# Side-chain swaps in a minibinder against HesB

The target was the Fe-S cluster assembly protein HesB from Propionibacteriales.

Target sequence: MLALTENVTEIVKHLTDEVPAVAGIRIATEPDGQSLSVSPADQAAPTDQVIEQDGATVYVDESATALLDDKVLDGGVDAEGNIEFALGQQA

Starting binder and first baseline: QEFADYSGLGRNYWILRQRFRILRELSPDGRTVELLMINEAEAVDSNGRRRLEERQEYRFPYTFPPGETFSQMLLKFMKQFPPRATLPPPPQ

The predicted pose of the binder on its target:
Amino acid sequence: MLALTENVTEIVKHLTDEVPAVAGIRIATEPDGQSLSVSPADQAAPTDQVIEQDGATVYVDESATALLDDKVLDGGVDAEGNIEFALGQQA
Amino acid sequence: QEFADYSGLGRNYWILRQRFRILRELSPDGRTVELLMINEAEAVDSNGRRRLEERQEYRFPYTFPPGETFSQMLLKFMKQFPPRATLPPPPQ
């Protein structure tokens, strides 16, 4: 199962607290089958893996579940509020 | 380095980012601007070498709705233009 750092859970929680129409972030494969993308989501798709941790919700599309099973998602925010996500290998 | 130190993620990792910059004001009240949105994906190999794998720039006039916060704008554009990374990209 995809692991979430404290940093990324704080980012996601902040975004969903500030923008209540967004329930979490979603990670999916692109139609080319070779890329992952990150986008906001207002609900789980029927076959999503749902990860809830420390008030943050992350949805993993069925197509991406196996790819992310051994990964960790981290994140950061710059001084202007721009965000990034980092995806690495679980130890 | 302006965002965060991800060296604790270990060997190979990817960074997905979306950033916004105002290039110029287009209206006297400053509500309409030329906005630059930058989506990037970087791979970082086990030796710390960074490689820019994806970069898309979107440059357009934008009028800020009254009361829109930065987070509201950010999530709106992330939905329309999600940042992405090719996985598994070779670390090179």
């Amino acid at each position: 199962m995809l692991a979430l750092t404290e940093n990324v859970t704080e980012i996601v929680k902040h975004l969903t607290d500030e923008v209540p129409a967004v329930a979490g972030i979603r990670i999916a494969t692109e139609p080319d089958g070779q890329s992952l993308s990150v986008s906001p989501a207002d609900q789980a798709a029927p076959t999503d893996q749902v990860i809830e941790q420390d008030g943050a919700t992350v949805y993993v599309d069925e197509s991406a579940t196996a790819l992310l099973d051994d990964k960790v998602l981290d994140g950061g925010v710059d001084a202007e509020g721009n965000i990034e996500f980092a995806l690495g290998q679980q130890a | 380095q302006e965002f965060a130190d991800y060296s604790g993620l270990g060997r190979n990792y990817w960074i997905l980012r979306q950033r916004f910059r105002i290039l110029r004001e287009l209206s006297p009240d400053g509500r309409t601007v030329e906005l630059l949105m930058i989506n990037e994906a970087e791979a970082v190999d086990s030796n710390g070498r960074r490689r820019l794998e994806e970069r898309q720039e979107y440059r357009f006039p934008y009028t800020f709705p009254p009361g829109e916060t930065f987070s509201q704008m950010l999530l709106k554009f992330m939905k329309q233009f999600p940042p992405r990374a090719t996985l598994p990209p070779p670390p090179q």

All structures and outcomes reported here were predicted by computation and, though plausible, were not verified by experiment.

1. The binder swap L16Y, in the first strand, was expected to hurt binding severely. Tyrosine kept leucine's backbone hydrogen bond with target F85 and also reached target L87. Elsewhere, binder S71 gained a hydrogen bond to target H14, while binder P82 lost touch with target S39. These changes did not explain so large a penalty, although the ring may have been too bulky for the site.

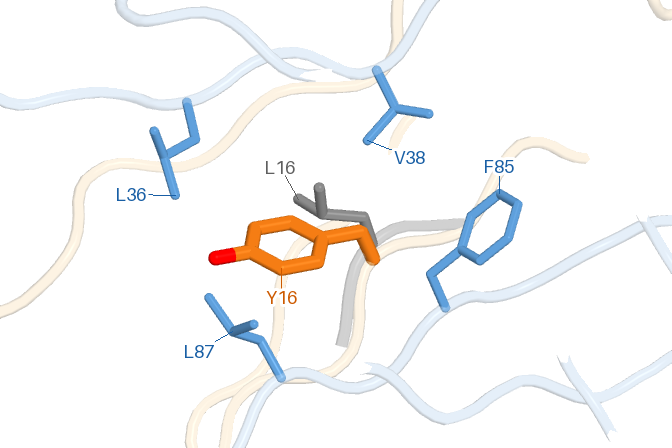
L16Y beside target L36, V38, F85 and L87, with the old side chain in gray, the new one in orange and target residues in blue. Throughout, dashed lines are the polar contacts of just the one model drawn; the description keeps to bonds found in a majority of the models.

2. The R17H mutant was predicted to bind more weakly than the baseline. Arginine had formed a salt bridge from the first strand to target E84, whereas histidine met the same glutamate with a hydrogen bond. A shorter, mostly neutral side chain was probably a poorer partner for the carboxylate.

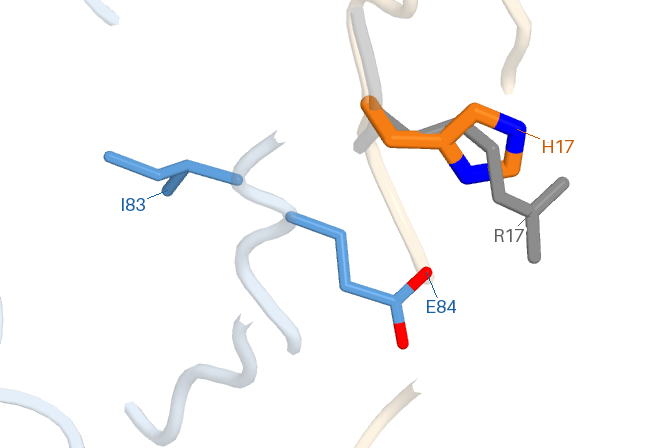
R17H with target I83 and E84.

3. Together, R84K and L87M left predicted binding about the same, and neither was kept. In the binder's fourth strand, lysine stayed against target E30 and S37 and added a salt bridge to E30. In the following loop, methionine preserved the backbone bond with target Q34 and the contact with L36, while extending to target L67 and L87. The added contacts brought no evident net benefit.

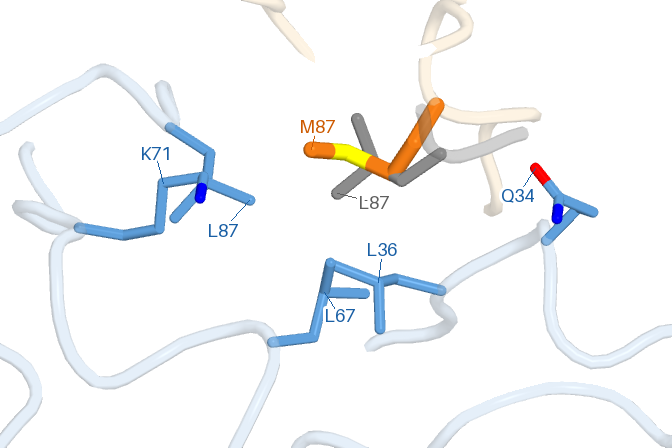
Binder swap L87M among target Q34, L36, L67, K71 and L87.

4. K79R, in the binder's helix, was expected neither to help nor to hurt, so the baseline stood. Like lysine, arginine rested against target P40, and it also formed a salt bridge with target D42. Such pairs can yield little when water competes for both charges, which may have applied here.

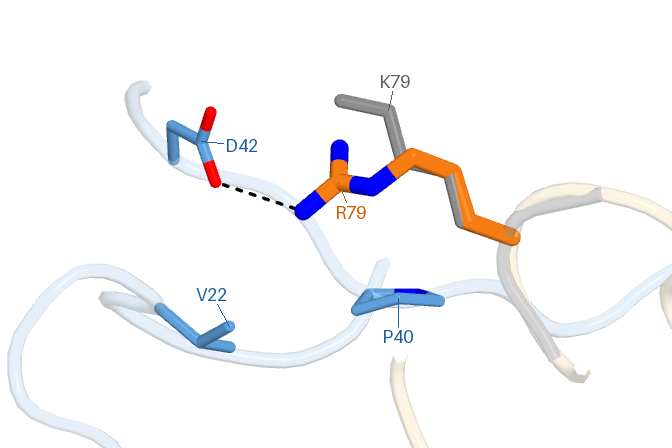
K79R near target V22, P40 and D42.

5. Weaker binding was predicted for the neighbouring helix swap, M78F. Methionine had lain against target S39 and P40, and phenylalanine additionally touched target V38 and F85. However, binder S71 lost its hydrogen bond to target E18, and binder Q72 and L9 parted from target V19 and G88, respectively. The rigid ring seemed to gain local packing at the expense of the surrounding fit.

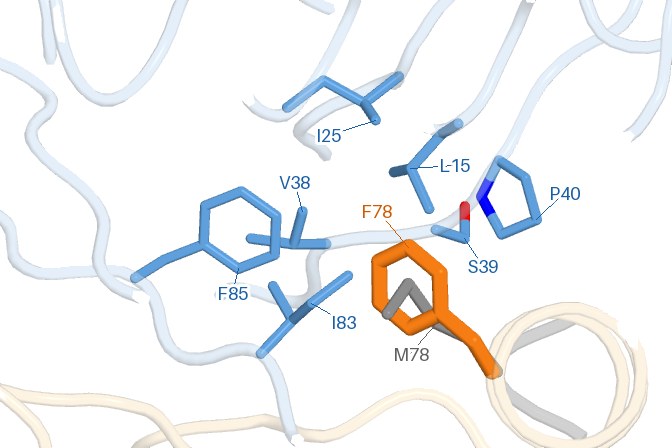
M78F with target V38, S39, P40, F85 and nearby residues.

6. The loop swap L9I made no appreciable difference to predicted binding and was set aside. Isoleucine covered the same target residues as leucine, namely V72, D74, A86 and G88, suggesting that this patch accepted either branching pattern.

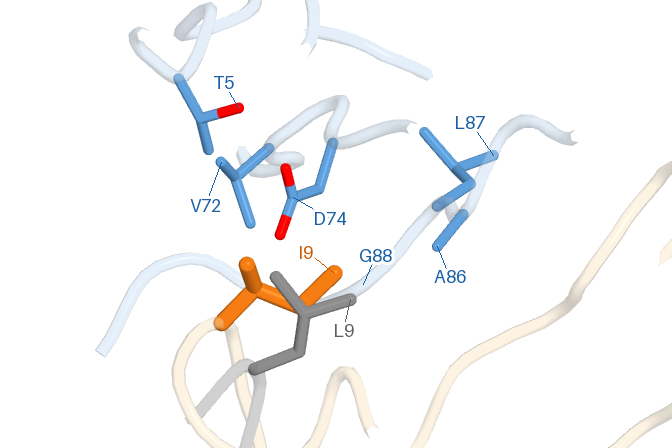
L9I beside target residues including V72, D74, A86 and G88.

7. The helix mutant F70E was predicted to bind about as well as the baseline, which was retained. Phenylalanine had leaned on target G81 and N82, but glutamate found no lasting partner. Among other shifts, the backbone of binder F20 lost its hydrogen bond to target N82, and binder Y6 traded packing against target E84 for G76. The ring at position 70 appeared dispensable.

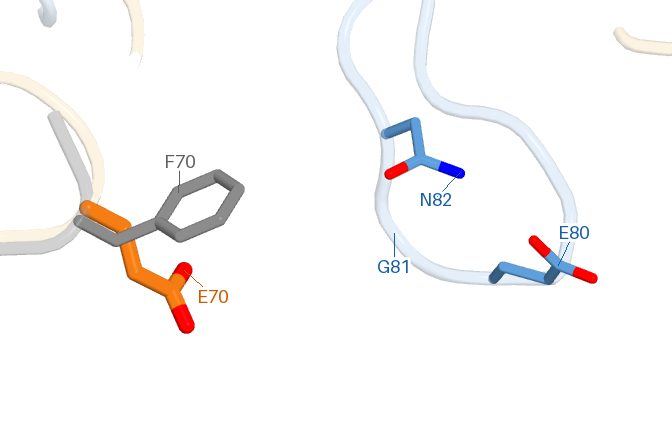
F70E opposite target E80, G81 and N82.

8. F3H, in the binder's N-terminal loop, was also predicted to be neutral and was not adopted. Phenylalanine had spread across target V77, D78, N82, I83 and E84, whereas histidine only grazed E84. At the other end of the chain, binder P90 picked up target L67. Either that contact compensated, or the broad footprint of F3 overstated its contribution.

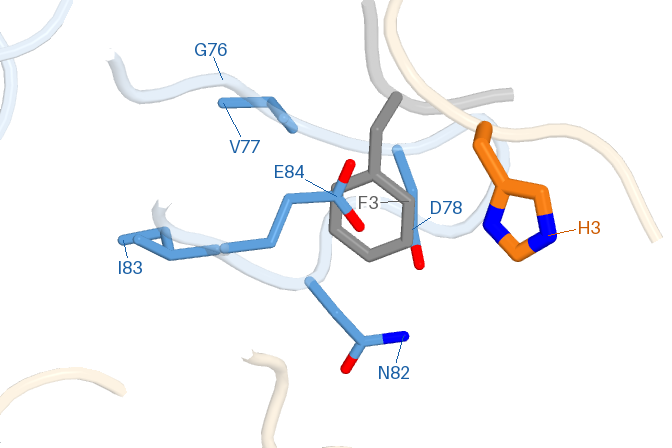
F3H with target G76, V77, D78, N82, I83 and E84.

9. The P83L mutant was predicted to bind more tightly and became the baseline. Leucine maintained the fourth strand's backbone hydrogen bond with target V38 and reached target F85, which proline had not. Covering this aromatic side chain with a nonpolar one plausibly outweighed the contacts lost between binder L9 and target G88, and between binder R84 and target S37.

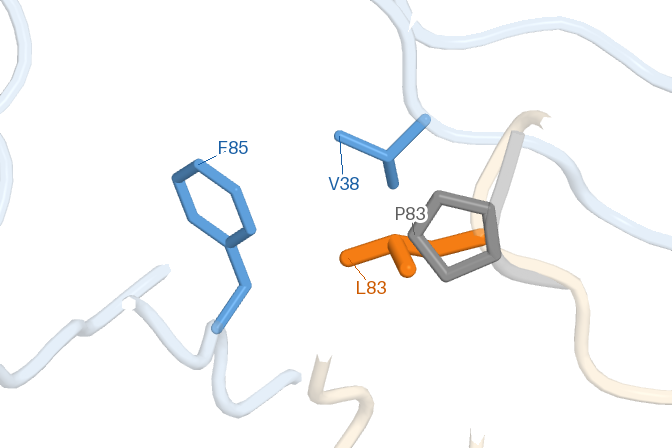
P83L next to target V38 and F85.

10. Combining L75D with L83P was expected to hurt greatly. The mutant could not be placed reliably on the target, so its contacts were unknown. In the baseline, L75 of the binder's helix had nestled among target L15, V19, V22 and P40, and binder L83 had touched target F85. Since L83P merely restored the starting residue, the likelier cause of the uncertain placement was a charged aspartate facing a hydrophobic patch.

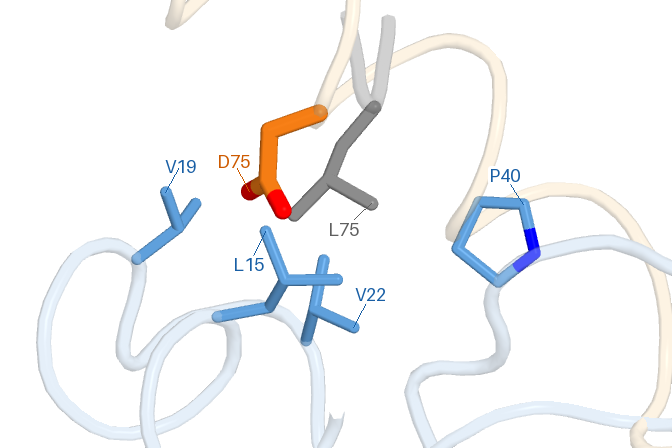
L75D laid onto the earlier design's pose, with target L15, V19, V22 and P40.

11. Much weaker binding was predicted when G10N and R84P were introduced together. Binder loop position 10 had no stable target contact before or after, while proline gave up arginine's contact with target E30. The binder shifted, drawing its F3 away from target G76, V77 and D78 and bringing its Y13 and F81 onto target A86 and F85. Proline may have distorted the fourth strand, or the loop may have needed glycine's flexibility; the effects could not be separated.

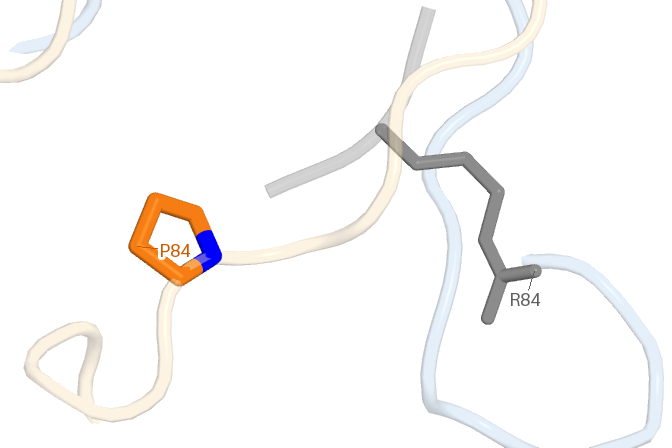
R84P with the old binder laid onto the new pose and no target residue near enough to draw.

12. L16M with K79R was expected to help, and both swaps joined P83L in the baseline. Methionine kept the backbone bond with target F85, arginine again added a salt bridge to target D42, and binder M78 lost a contact with target F85. The earlier neutrality of K79R hinted that methionine, or the combination, mattered, but that test had used a different baseline. No new contact at position 16 accounted for the gain.

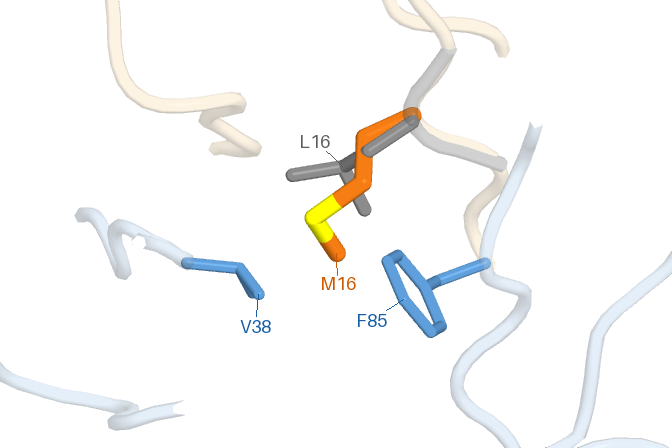
L16M beside target V38 and F85.

13. The fourth-strand mutant A85L was predicted to bind more weakly than this new baseline. Leucine retained alanine's backbone bond with target L36 and added packing against target L36 and V38, while binder P88 gained target K71, L87 and G88. Yet binder Q18 lost its backbone pairing with target I83, and binder T86 lost both its hydrogen bond to target S35 and its contact with Q34. The larger side chain may have wedged the paired strands apart.

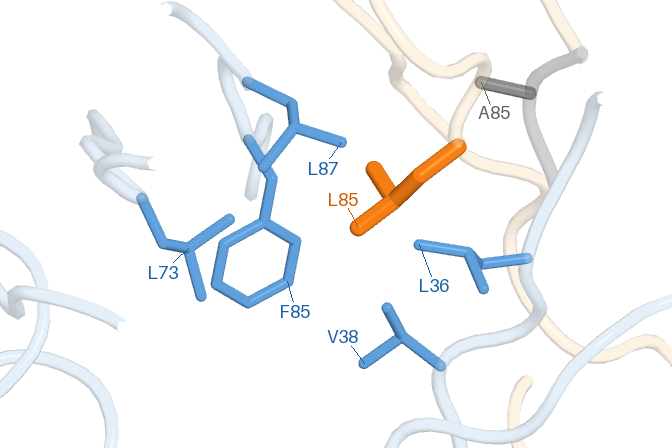
A85L among target L36, V38, L73, F85 and L87.

14. Repeated on the current baseline, M78F was again expected to hurt. The ring added target V38, I83 and F85 to methionine's contacts with S39 and P40. Binder S71 once more lost its hydrogen bond to target E18, this time turning to target H14 as binder T69 took up E18. The recurrence suggested that phenylalanine altered how the helix was seated.

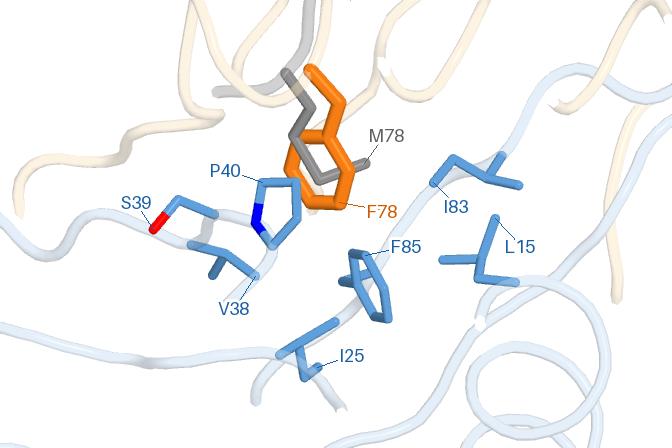
M78F with target residues including V38, S39, P40, I83 and F85.

15. The paired helix swaps S71T and L74M had essentially no predicted effect and were not carried forward. Threonine preserved serine's hydrogen bond to target E18 and also touched target L15, while methionine replaced leucine against target I83. Binder T69 and L9 gained contacts with target E18 and G88, respectively. Each swap conserved its site's chemistry, which probably explained the tolerance.

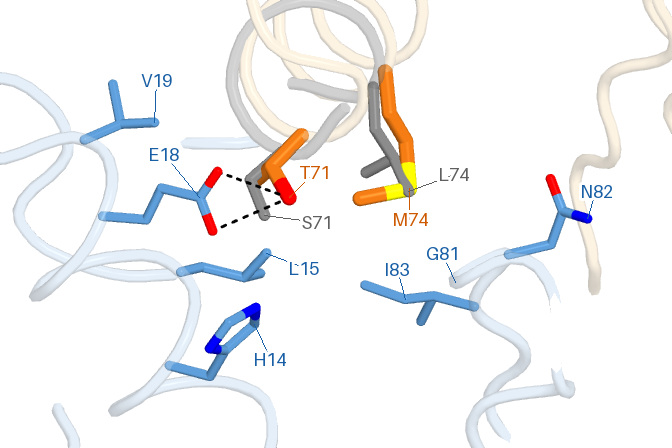
S71T and L74M near target L15, E18, I83 and their neighbours.

16. With L83I, predicted binding was about unchanged, and leucine stayed. Isoleucine kept both the backbone bond with target V38 and the contact with target F85. Other contacts shifted, with binder S71 switching from target E18 to H14 and binder L75 leaving target V22. Either aliphatic isomer seemed able to cover the target's phenylalanine.

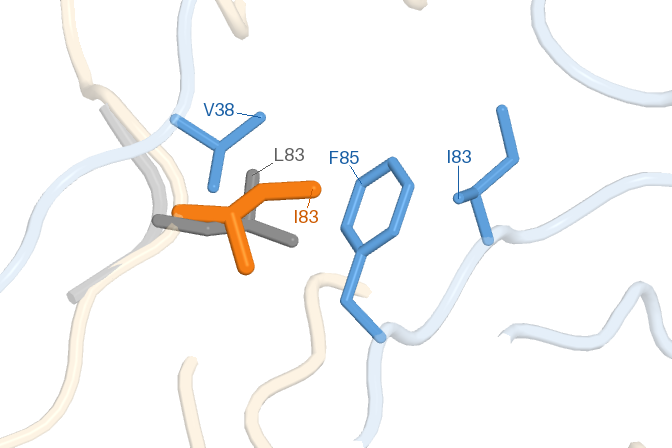
Binder swap L83I with target V38, I83 and F85.

17. Y13N, in the first strand, was expected to hurt binding. Tyrosine had only brushed target A86, L87 and G88, and asparagine remained in marginal contact with the latter two. So small a change did not explain the outcome; tyrosine may instead have supported the binder's own strand, a conformation that asparagine favors less.

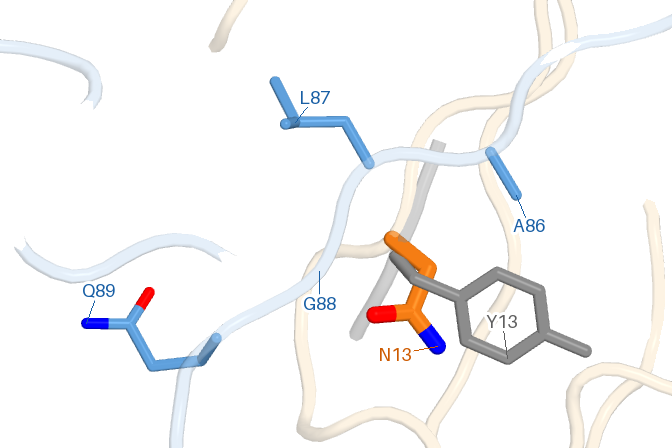
Y13N alongside target A86, L87, G88 and Q89.

18. The mutant carrying M16A and M78I was predicted to bind far more weakly. Alanine kept the backbone bond with target F85, while isoleucine held target P40 but lost S39. Binder T86 left target Q34, although binder W14 and R84 gained contacts. Alanine may have left a cavity, and β-branched isoleucine may have suited the helix poorly, but neither swap was tested alone.

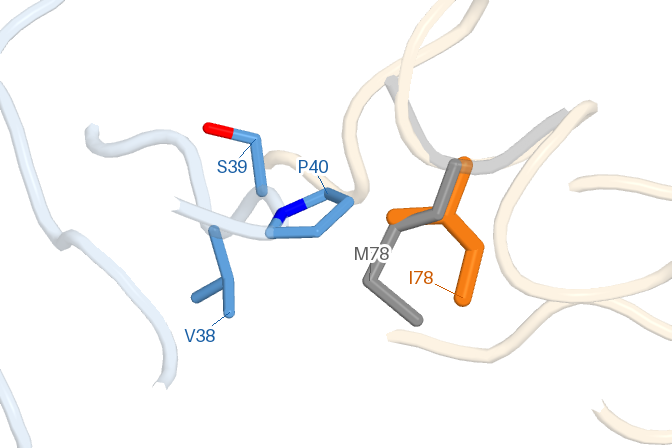
M78I facing target V38, S39 and P40.

19. A large loss of binding was predicted for the loop swap Y6R. Tyrosine had lain across target D74, G75, E84 and A86, forming hydrogen bonds to E84 and the backbone of G76. Arginine kept none of this and made only a backbone hydrogen bond to target N7. Despite the acidic residues nearby, positive charge apparently could not replace a flat ring bearing a hydroxyl group.

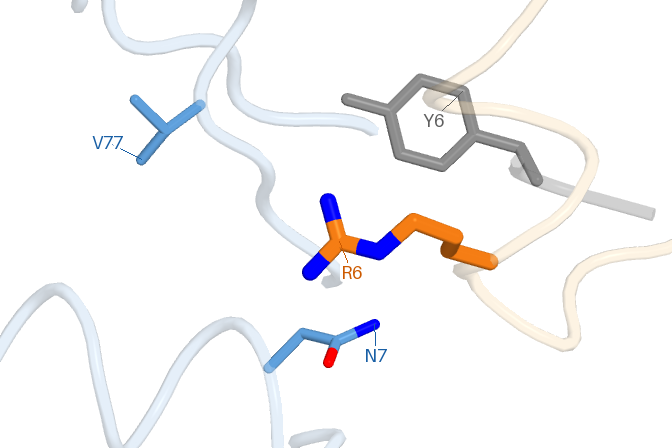
Y6R with the old binder laid onto the new pose, showing target N7 and V77.

The best design overall came from mutant 12. It carried L16M, K79R and P83L, had a confidently modelled interface and was predicted to bind more tightly than the starting binder.

Final binder sequence: QEFADYSGLGRNYWIMRQRFRILRELSPDGRTVELLMINEAEAVDSNGRRRLEERQEYRFPYTFPPGETFSQMLLKFMRQFPLRATLPPPPQ

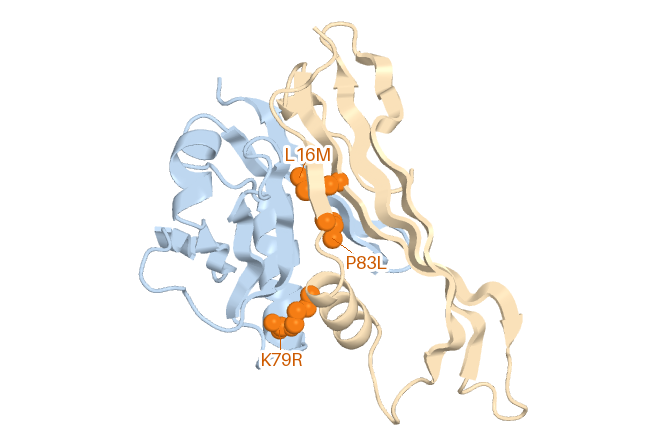
The whole final complex, with the target in pale blue, the binder in pale orange and the side chains changed by L16M, K79R and P83L as orange spheres.

Taken together, the predictions favored a binder that paired with the target's backbone along two stretches: binder W14, M16 and Q18 with target L87, F85 and I83, and binder L83, A85 and L87 with target V38, L36 and Q34. On this framework, they favored tyrosine at binder position 6 over target G75, arginine at 17 opposite target E84, leucine at 75 in the hydrophobic patch around target V19, and leucine or isoleucine at 83 against target F85. The best-predicted design also had flexible methionines at 16 and 78, tyrosine at 13 and a small alanine at 85. Binder positions 3, 9, 70, 71, 74, 79 and 87 tolerated the swaps tried.

The predictions argued against aromatic rings at binder positions 16 and 78, added bulk at 85, a negative charge at 75 and the loss of Y6, Y13 or R17, as well as the pairs G10N with R84P and M16A with M78I. Extra packing or an extra salt bridge did not by itself promise tighter predicted binding, particularly when existing hydrogen bonds were lost in exchange.